# Nanobody design against a DUF2249 domain-containing protein

The site on this DUF2249 domain-containing protein from Pseudomonadota posed a problem of mixed chemistry. Its largely helical surface set prolines and other nonpolar side chains among histidines, an arginine and a glutamine, so a binder had to cover greasy patches while accommodating polar and charged neighbors. All structures and outcomes described here came from model predictions, not experiments.

Target sequence, possibly one domain of the protein: MSNAASVIDVRTIAPFERHARIFGQLDALAAGQSLQIVNDHDPVPLHMQLEGRAPGQFQWTYLRSGPDLWQIEITKKATAQAEDSCCSGGACCG

Starting nanobody (VHH), 114 residues: QVQLVESGGGLVQVGGSLRLSCVVSGSIFSISLVGWYRQAPGKRREMVADIYPNGGTRYAGSVKGRFTISRDNAKKTSYLQMNNVKPEDTGVYYCRLTYLSIYWGQGTQVTVSS

The two are predicted to dock like this:
């Protein structure tokens, strides 16, 4: 259980199942845990979905950047966003 | 299953206008990147325009200011408005849908005549 990442090879999953499978695992991540996605194209729309759904809560890191194989590591952050560190309690850093 | 059907291609005079449509079957349309690509005979397929789920767009330099991509999520349809067309715009135009898979349409021919 010391392994930080599960791996989903999207290429092996039926297209209509891919979204639910990926977000099911992302929703289950604890802080500091990661999910790796292997895909045959840059999953920009997935990145946009993730940022729209959970802004600042995940780190997106390219492990491989094509052209034929894309591998991304998505890590649940221990400290999600600057809201608590900058503007929490009415004090703002600027 | 996801299928893409382009329509609206045909013959258009230089300087004229044409609107292409891409109707998509599938629930993933609204969260997908939609792209229009074209291929002239003897040339590689090239990007023409992209529209992201949030409505953001980008264009190839050769069509910027002349073509406009749009999407209607309720109709699961993307449009490519081609204005002030030039002979070099002639080719087969393909719709491309991308989320976690890539899907292509069969293409629609656009021919610009003088």
């Amino acid at each position: 259980m010391s392994n930080a990442a599960s791996v989903i090879d999207v290429r092996t999953i039926a297209p209509f199942e891919r979204h639910a499978r990926i977000f099911g695992q992302l929703d289950a991540l604890a802080a500091g845990q990661s999910l790796q996605i292997v895909n045959d194209h840059d999953p920009v729309p997935l990145h946009m979905q993730l940022e729209g759904r959970a802004p600042g809560q995940f780190q997106w890191t390219y492990l491989r950047s094509g052209p034929d194989l894309w591998q991304i590591e998505i890590t649940k952050k221990a400290t999600a966003q600057a809201e608590d560190s900058c503007c929490s309690g009415g004090a703002c850093c600027g | 299953q996801v299928q893409l059907v382009e329509s609206g291609g045909g013959l258009v005079q230089v300087g004229g206008s044409l609107r292409l449509s891409c109707v998509v079957s599938g629930s993933i349309f609204s969260i997908s990147l939609v792209g229009w690509y074209r291929q002239a005979p003897g040339k590689r397929r090239e990007m023409v325009a992209d529209i992201y789920p949030n409505g953001g767009t980008r264009y190839a330099g050769s069509v910027k200011g002349r073509f406009t991509i749009s999407r209607d999520n309720a109709k699961k349809t993307s449009y490519l408005q081609m204005n002030n067309v030039k002979p070099e715009d002639t080719g087969v135009y393909y719709c491309r849908l991308t989320y976690l898979s890539i899907y292509w349409g069969q293409g629609t021919q656009v021919t610009v005549s003088s």

Residues are numbered sequentially along each chain, without an antibody numbering scheme. The nanobody initially met the target through Ile31 in CDR1, Tyr52 to Asn54 in CDR2, and Thr98 to Ile102 in CDR3. Each variant was made from and compared with the incumbent, the best design up to that point. All swaps were in the binder.

Variant 1. Swapping tyrosine 52 to phenylalanine was predicted to be neutral. In CDR2, both rings rested against the target's Val44 and Met48. These nonpolar partners offered little to a hydroxyl, which probably explains why removing it made no real difference. The starting design remained the incumbent.

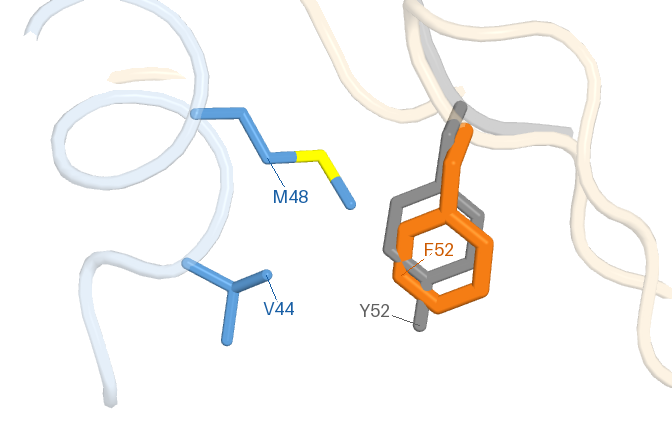
Tyrosine 52 to phenylalanine is shown near Val44 and Met48, with the old side chain gray, the new one orange and target residues blue. In every panel, a dashed line is a polar contact in that particular model; the description keeps to bonds found in a majority of the models.

Variant 2. Changing isoleucine 31 to histidine ranked worse. The CDR1 isoleucine had leaned on the target's Gln49, and with histidine the complex could not be placed reliably. A flat, polar ring may have been a poor substitute for a branched hydrocarbon at this contact. Ile31 was retained.

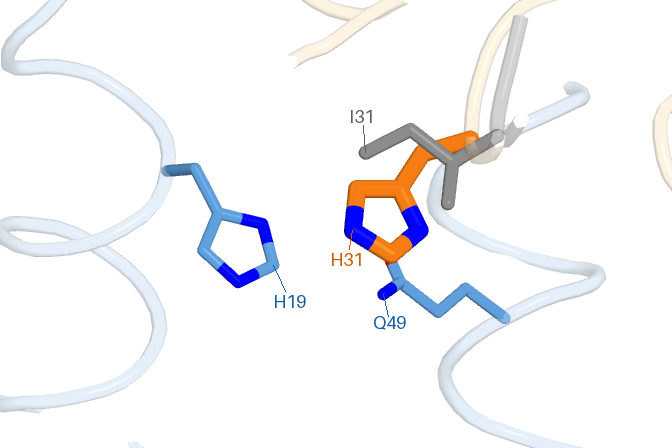
Isoleucine 31 to histidine is shown with the target's His19 and Gln49.

Variant 3. The swap of asparagine 54 to phenylalanine was predicted to be deleterious. The CDR2 asparagine had lain against the target's Met48, whereas the variant had no dependable pose. Aromatic rings often pair well with methionine, but this one may have been too bulky for the loop position. The swap was dropped.

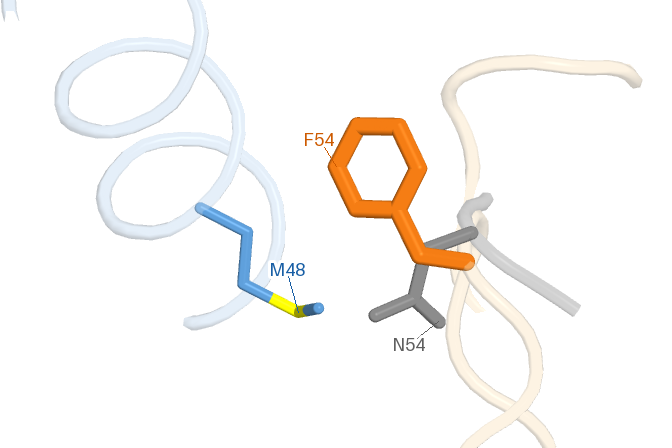
Asparagine 54 to phenylalanine is shown beside the target's Met48.

Variant 4. With serine 101 changed to arginine, the design ranked far worse. The serine, in CDR3, had formed a hydrogen bond to the target's Arg18, and no trustworthy binding arrangement emerged without it. A long, charged side chain was plausibly hard to accommodate so close to the target. The incumbent stood.

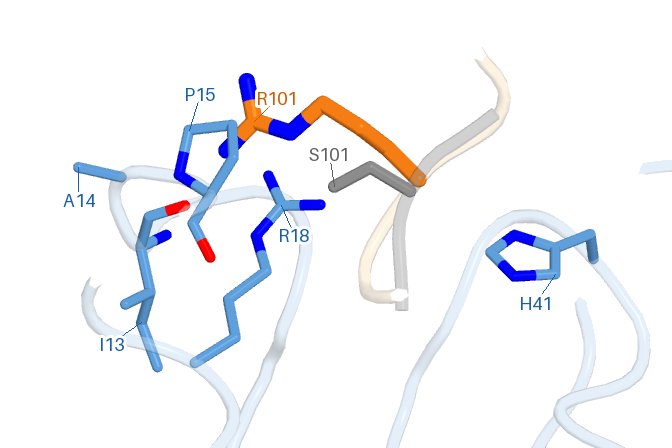
Serine 101 to arginine is overlaid on the earlier design's pose, near the target's Pro15, Arg18 and His41.

Variant 5. Serine 101 to lysine was predicted to be strongly deleterious. The serine's hydrogen bond to the target's Arg18 again gave way to an uncertain pose. Lysine shares arginine's charge but has a smaller tip, suggesting that the difficulty was not peculiar to the guanidinium group. Serine stayed in place.

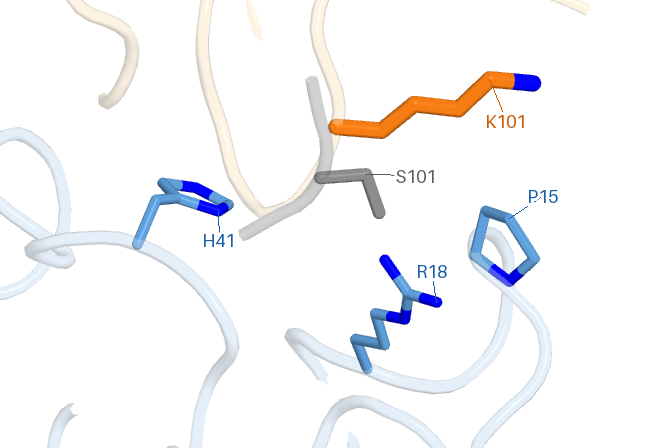
Serine 101 to lysine is shown with the target's Pro15, Arg18 and His41.

Variant 6. Combining isoleucine 31 to leucine, tyrosine 99 to isoleucine and tyrosine 103 to alanine ranked far worse. In the incumbent, Ile31 met the target's Gln49, and Tyr103 in CDR3 grazed Pro15. Tyr99, also in CDR3, hydrogen-bonded to the target's His19, nestled among His19, Pro45, Leu46 and Gln49, and made a backbone hydrogen bond to His41. The variant could not be positioned with confidence. Those extensive contacts made the loss of Tyr99 a natural suspect, but the swaps could not be judged separately, and none was kept.

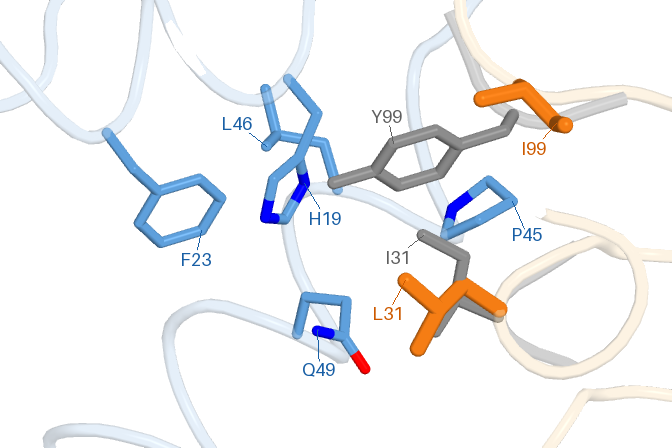
Tyrosine 99 to isoleucine and isoleucine 31 to leucine are laid onto the earlier pose, with the target's His19, Phe23, Pro45, Leu46 and Gln49.

Variant 7. On its own, tyrosine 99 to valine was predicted to be highly deleterious. No reliable pose remained. Valine was presumably too short to span the space between the target's His19 and the helix carrying Pro45, Leu46 and Gln49, and its side chain could not hydrogen-bond. The incumbent was unchanged.

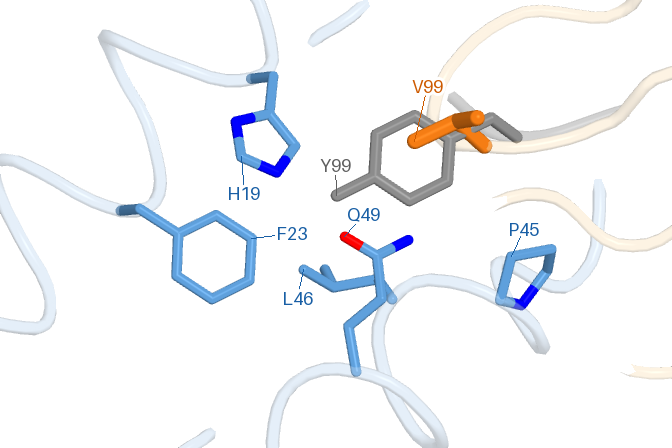
Tyrosine 99 to valine is shown among the target's His19, Phe23, Pro45, Leu46 and Gln49.

Variant 8. Replacing tyrosine 99 with leucine ranked far worse. Leucine reaches further than valine, yet it too left the pose unresolved. Hydrophobicity alone seemed insufficient between the target's His19 and Pro45, although these variants did not distinguish the value of the ring from that of its hydroxyl. Tyr99 was kept.

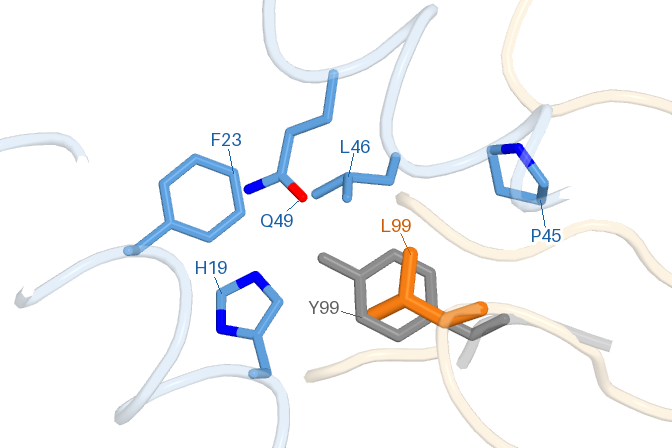
Tyrosine 99 to leucine is shown among the target's His19, Phe23, Pro45, Leu46 and Gln49.

Variant 9. Together, isoleucine 31 to glutamine, leucine 100 to histidine and serine 101 to leucine were predicted to be strongly deleterious. Leu100 in CDR3 had fitted against the target's Arg18, His19, Ile22 and Leu46, with a backbone hydrogen bond to Arg18. Ile31 had touched Gln49, and Ser101 had hydrogen-bonded to Arg18. The variant found no convincing placement. A polar ring beside Ile22 and Leu46 could have been costly, but no single swap could be blamed, and all were discarded.

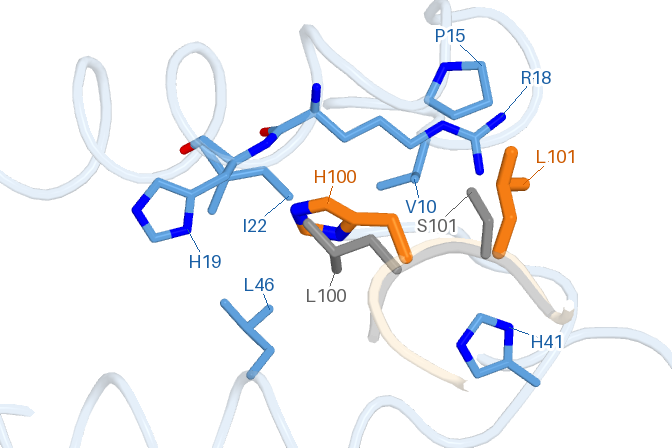
Leucine 100 to histidine and serine 101 to leucine are superimposed on the earlier pose, near the target's Arg18, His19, Ile22 and Leu46.

Variant 10. The change of leucine 33 to isoleucine was predicted to be beneficial. This CDR1 leucine had only brushed the target's Pro45, while isoleucine settled against it. The two are isomers, so the gain probably came from shape, with branching nearer the backbone presenting more hydrocarbon to the proline ring. This variant became the incumbent.

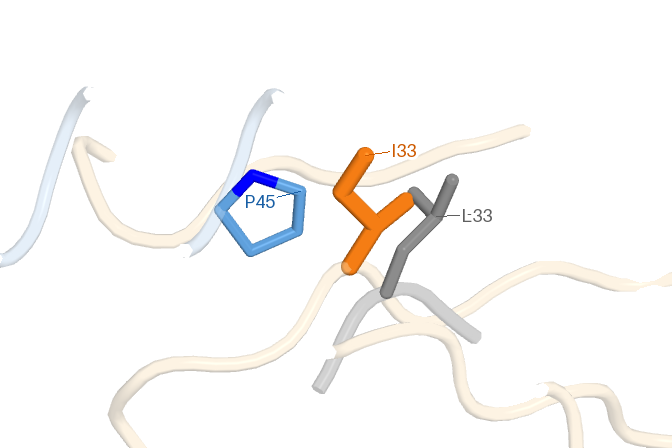
Leucine 33 to isoleucine is shown next to the target's Pro45.

Variant 11. Serine 101 to aspartate ranked far worse. In the new incumbent, the serine touched the target's Pro15 as well as hydrogen-bonding to Arg18. Aspartate might have been expected to form a salt bridge with that arginine, but the model gave no credible pose. Charges of both signs had now fared badly, perhaps because shielding a charge from water beside Pro15 was too costly. The swap was rejected.

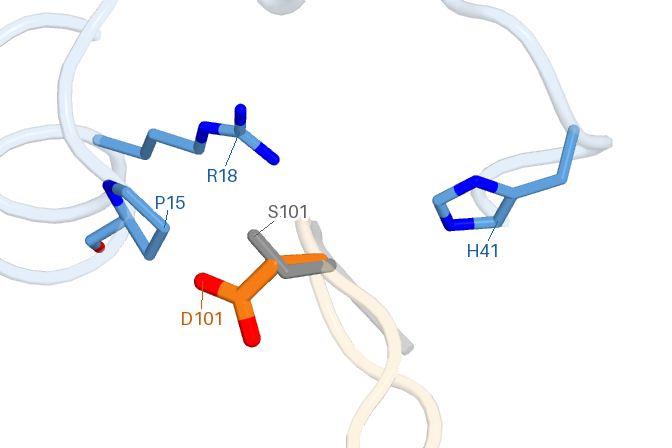
Serine 101 to aspartate is shown with the target's Pro15, Arg18 and His41.

Variant 12. Changing tyrosine 52 to valine was predicted to be severely deleterious. The tyrosine had covered the target's Val44 and Met48, and with valine the docking became uncertain. Since phenylalanine had been tolerated, this patch appeared to need the breadth or reach of an aromatic ring. The incumbent kept its tyrosine.

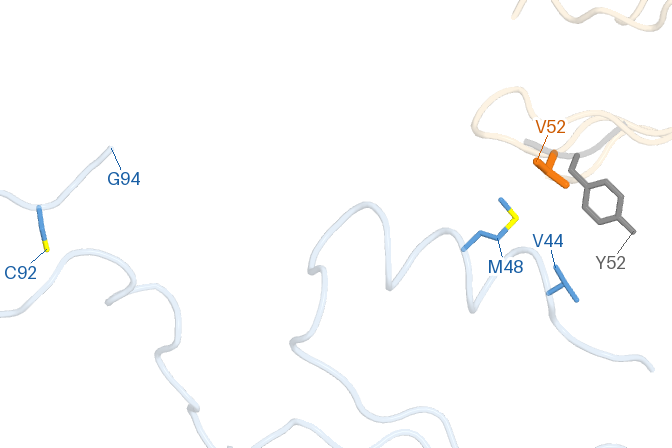
Tyrosine 52 to valine is shown with target residues including Val44 and Met48.

Variant 13. A variant carrying tyrosine 52 to arginine, asparagine 54 to valine and tyrosine 103 to glutamine ranked far worse. Previously, Tyr52 had contacted the target's Val44 and Met48, Asn54 had met Met48, and Tyr103 had rested on Pro15. No well-defined pose survived. Trading rings for charged or polar groups against nonpolar partners was a plausible cause, though the individual effects were unknown. None of the swaps went forward.

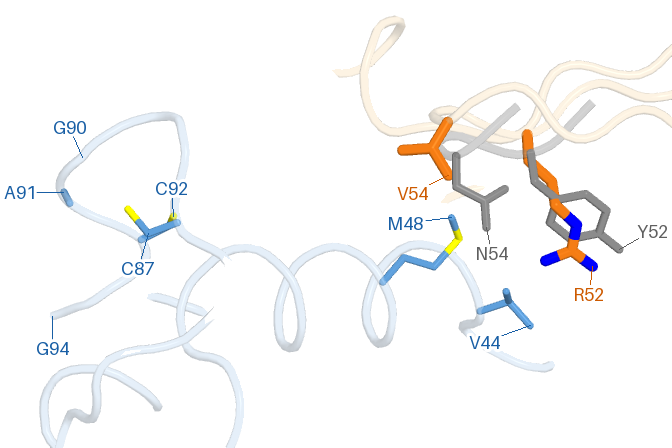
Tyrosine 52 to arginine and asparagine 54 to valine are shown with target residues including Val44 and Met48.

Variant 14. Swapping serine 101 to histidine ranked better. Like serine, histidine touched the target's Pro15 and hydrogen-bonded to Arg18, so the contacts alone did not explain the gain. Its usually uncharged ring may have offered the proline a broader face while remaining polar enough for the setting. This design, with Ile33 and His101, took over as the incumbent.

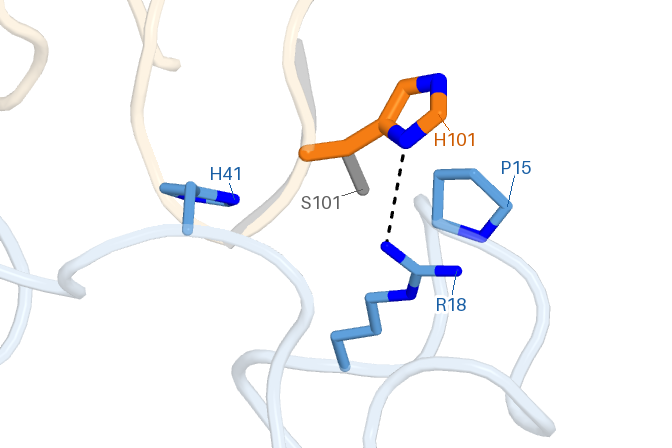
Serine 101 to histidine is shown with the target's Pro15, Arg18 and His41.

Variant 15. The combination of serine 32 to alanine, tyrosine 52 to phenylalanine and threonine 98 to aspartate was predicted to be beneficial. In CDR1, Ser32 had lacked a consistent contact, while alanine lightly touched the target's Pro45. Phe52 preserved the contacts with Val44 and Met48. In CDR3, Thr98 had only skimmed the target's His41 and Pro45, whereas aspartate lay against both and hydrogen-bonded to His41.

There were losses elsewhere: Tyr99's backbone hydrogen bond to the target's His41, Leu100's contact with His19, and His101's hydrogen bond to Arg18. A carboxylate is a good partner for histidine, and the swap at 52 had earlier been neutral, so Asp98 was a plausible contributor, but it was never tested alone. All three swaps entered the incumbent.

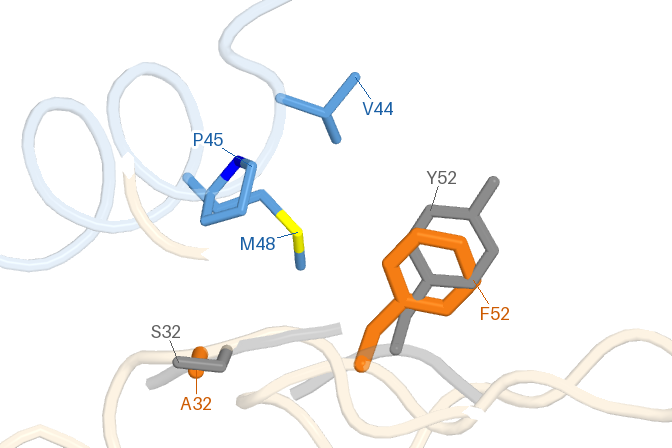
Tyrosine 52 to phenylalanine and serine 32 to alanine are shown with the target's Val44, Pro45 and Met48.

Variant 16. Histidine 101 to threonine ranked worse. Threonine kept the contact with the target's Pro15 and restored a hydrogen bond to Arg18 that the incumbent lacked. Regaining that bond was not enough, possibly because the histidine ring fitted the proline better. His101 was retained.

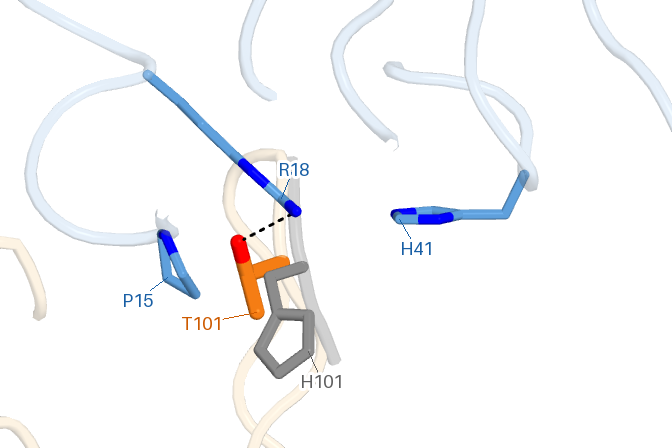
Histidine 101 to threonine is shown with the target's Pro15, Arg18 and His41.

The best design overall was variant 15, which carried Ala32, Ile33, Phe52, Asp98 and His101. It ranked far better than the start, and its interface was predicted with confidence.

Final sequence: QVQLVESGGGLVQVGGSLRLSCVVSGSIFSIAIVGWYRQAPGKRREMVADIFPNGGTRYAGSVKGRFTISRDNAKKTSYLQMNNVKPEDTGVYYCRLDYLHIYWGQGTQVTVSS

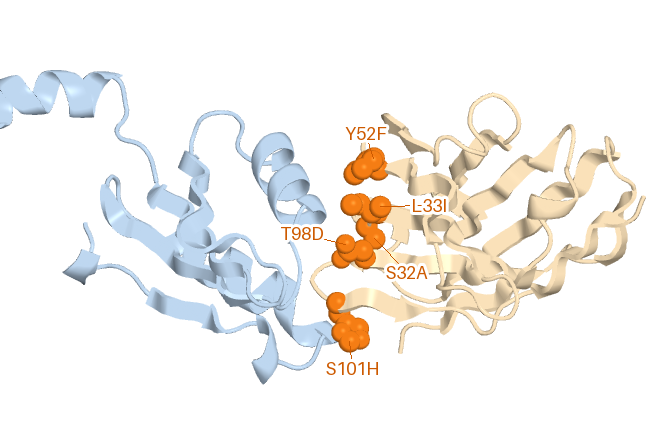
The whole final complex is shown with the target pale blue, the binder pale orange and the side chains that differ from the start as orange spheres.

The predictions favored an interface centered on CDR3. Tyr99 lay against the target's His19 and Pro45 and hydrogen-bonded to His19, while Leu100 covered Val10, Arg18, Ile22 and Leu46 and hydrogen-bonded to Arg18 through its backbone. Histidine was the preferred residue at binder position 101, where it joined Tyr103 against the target's Pro15. Asp98 and Ile102 met the target's His41, although the support for aspartate came only from a combined swap.

Outside CDR3, the predictions favored an aromatic ring at binder position 52, either tyrosine or phenylalanine, over the target's Val44 and Met48, with Pro53 and Asn54 also against Met48. Isoleucine suited position 33, beside the target's Val44 and Pro45, and position 31, beside Gln49. The changes to avoid, on these predictions, were aliphatic replacements for Tyr99, valine at 52, histidine at 31, phenylalanine at 54, and a charge of either sign at 101.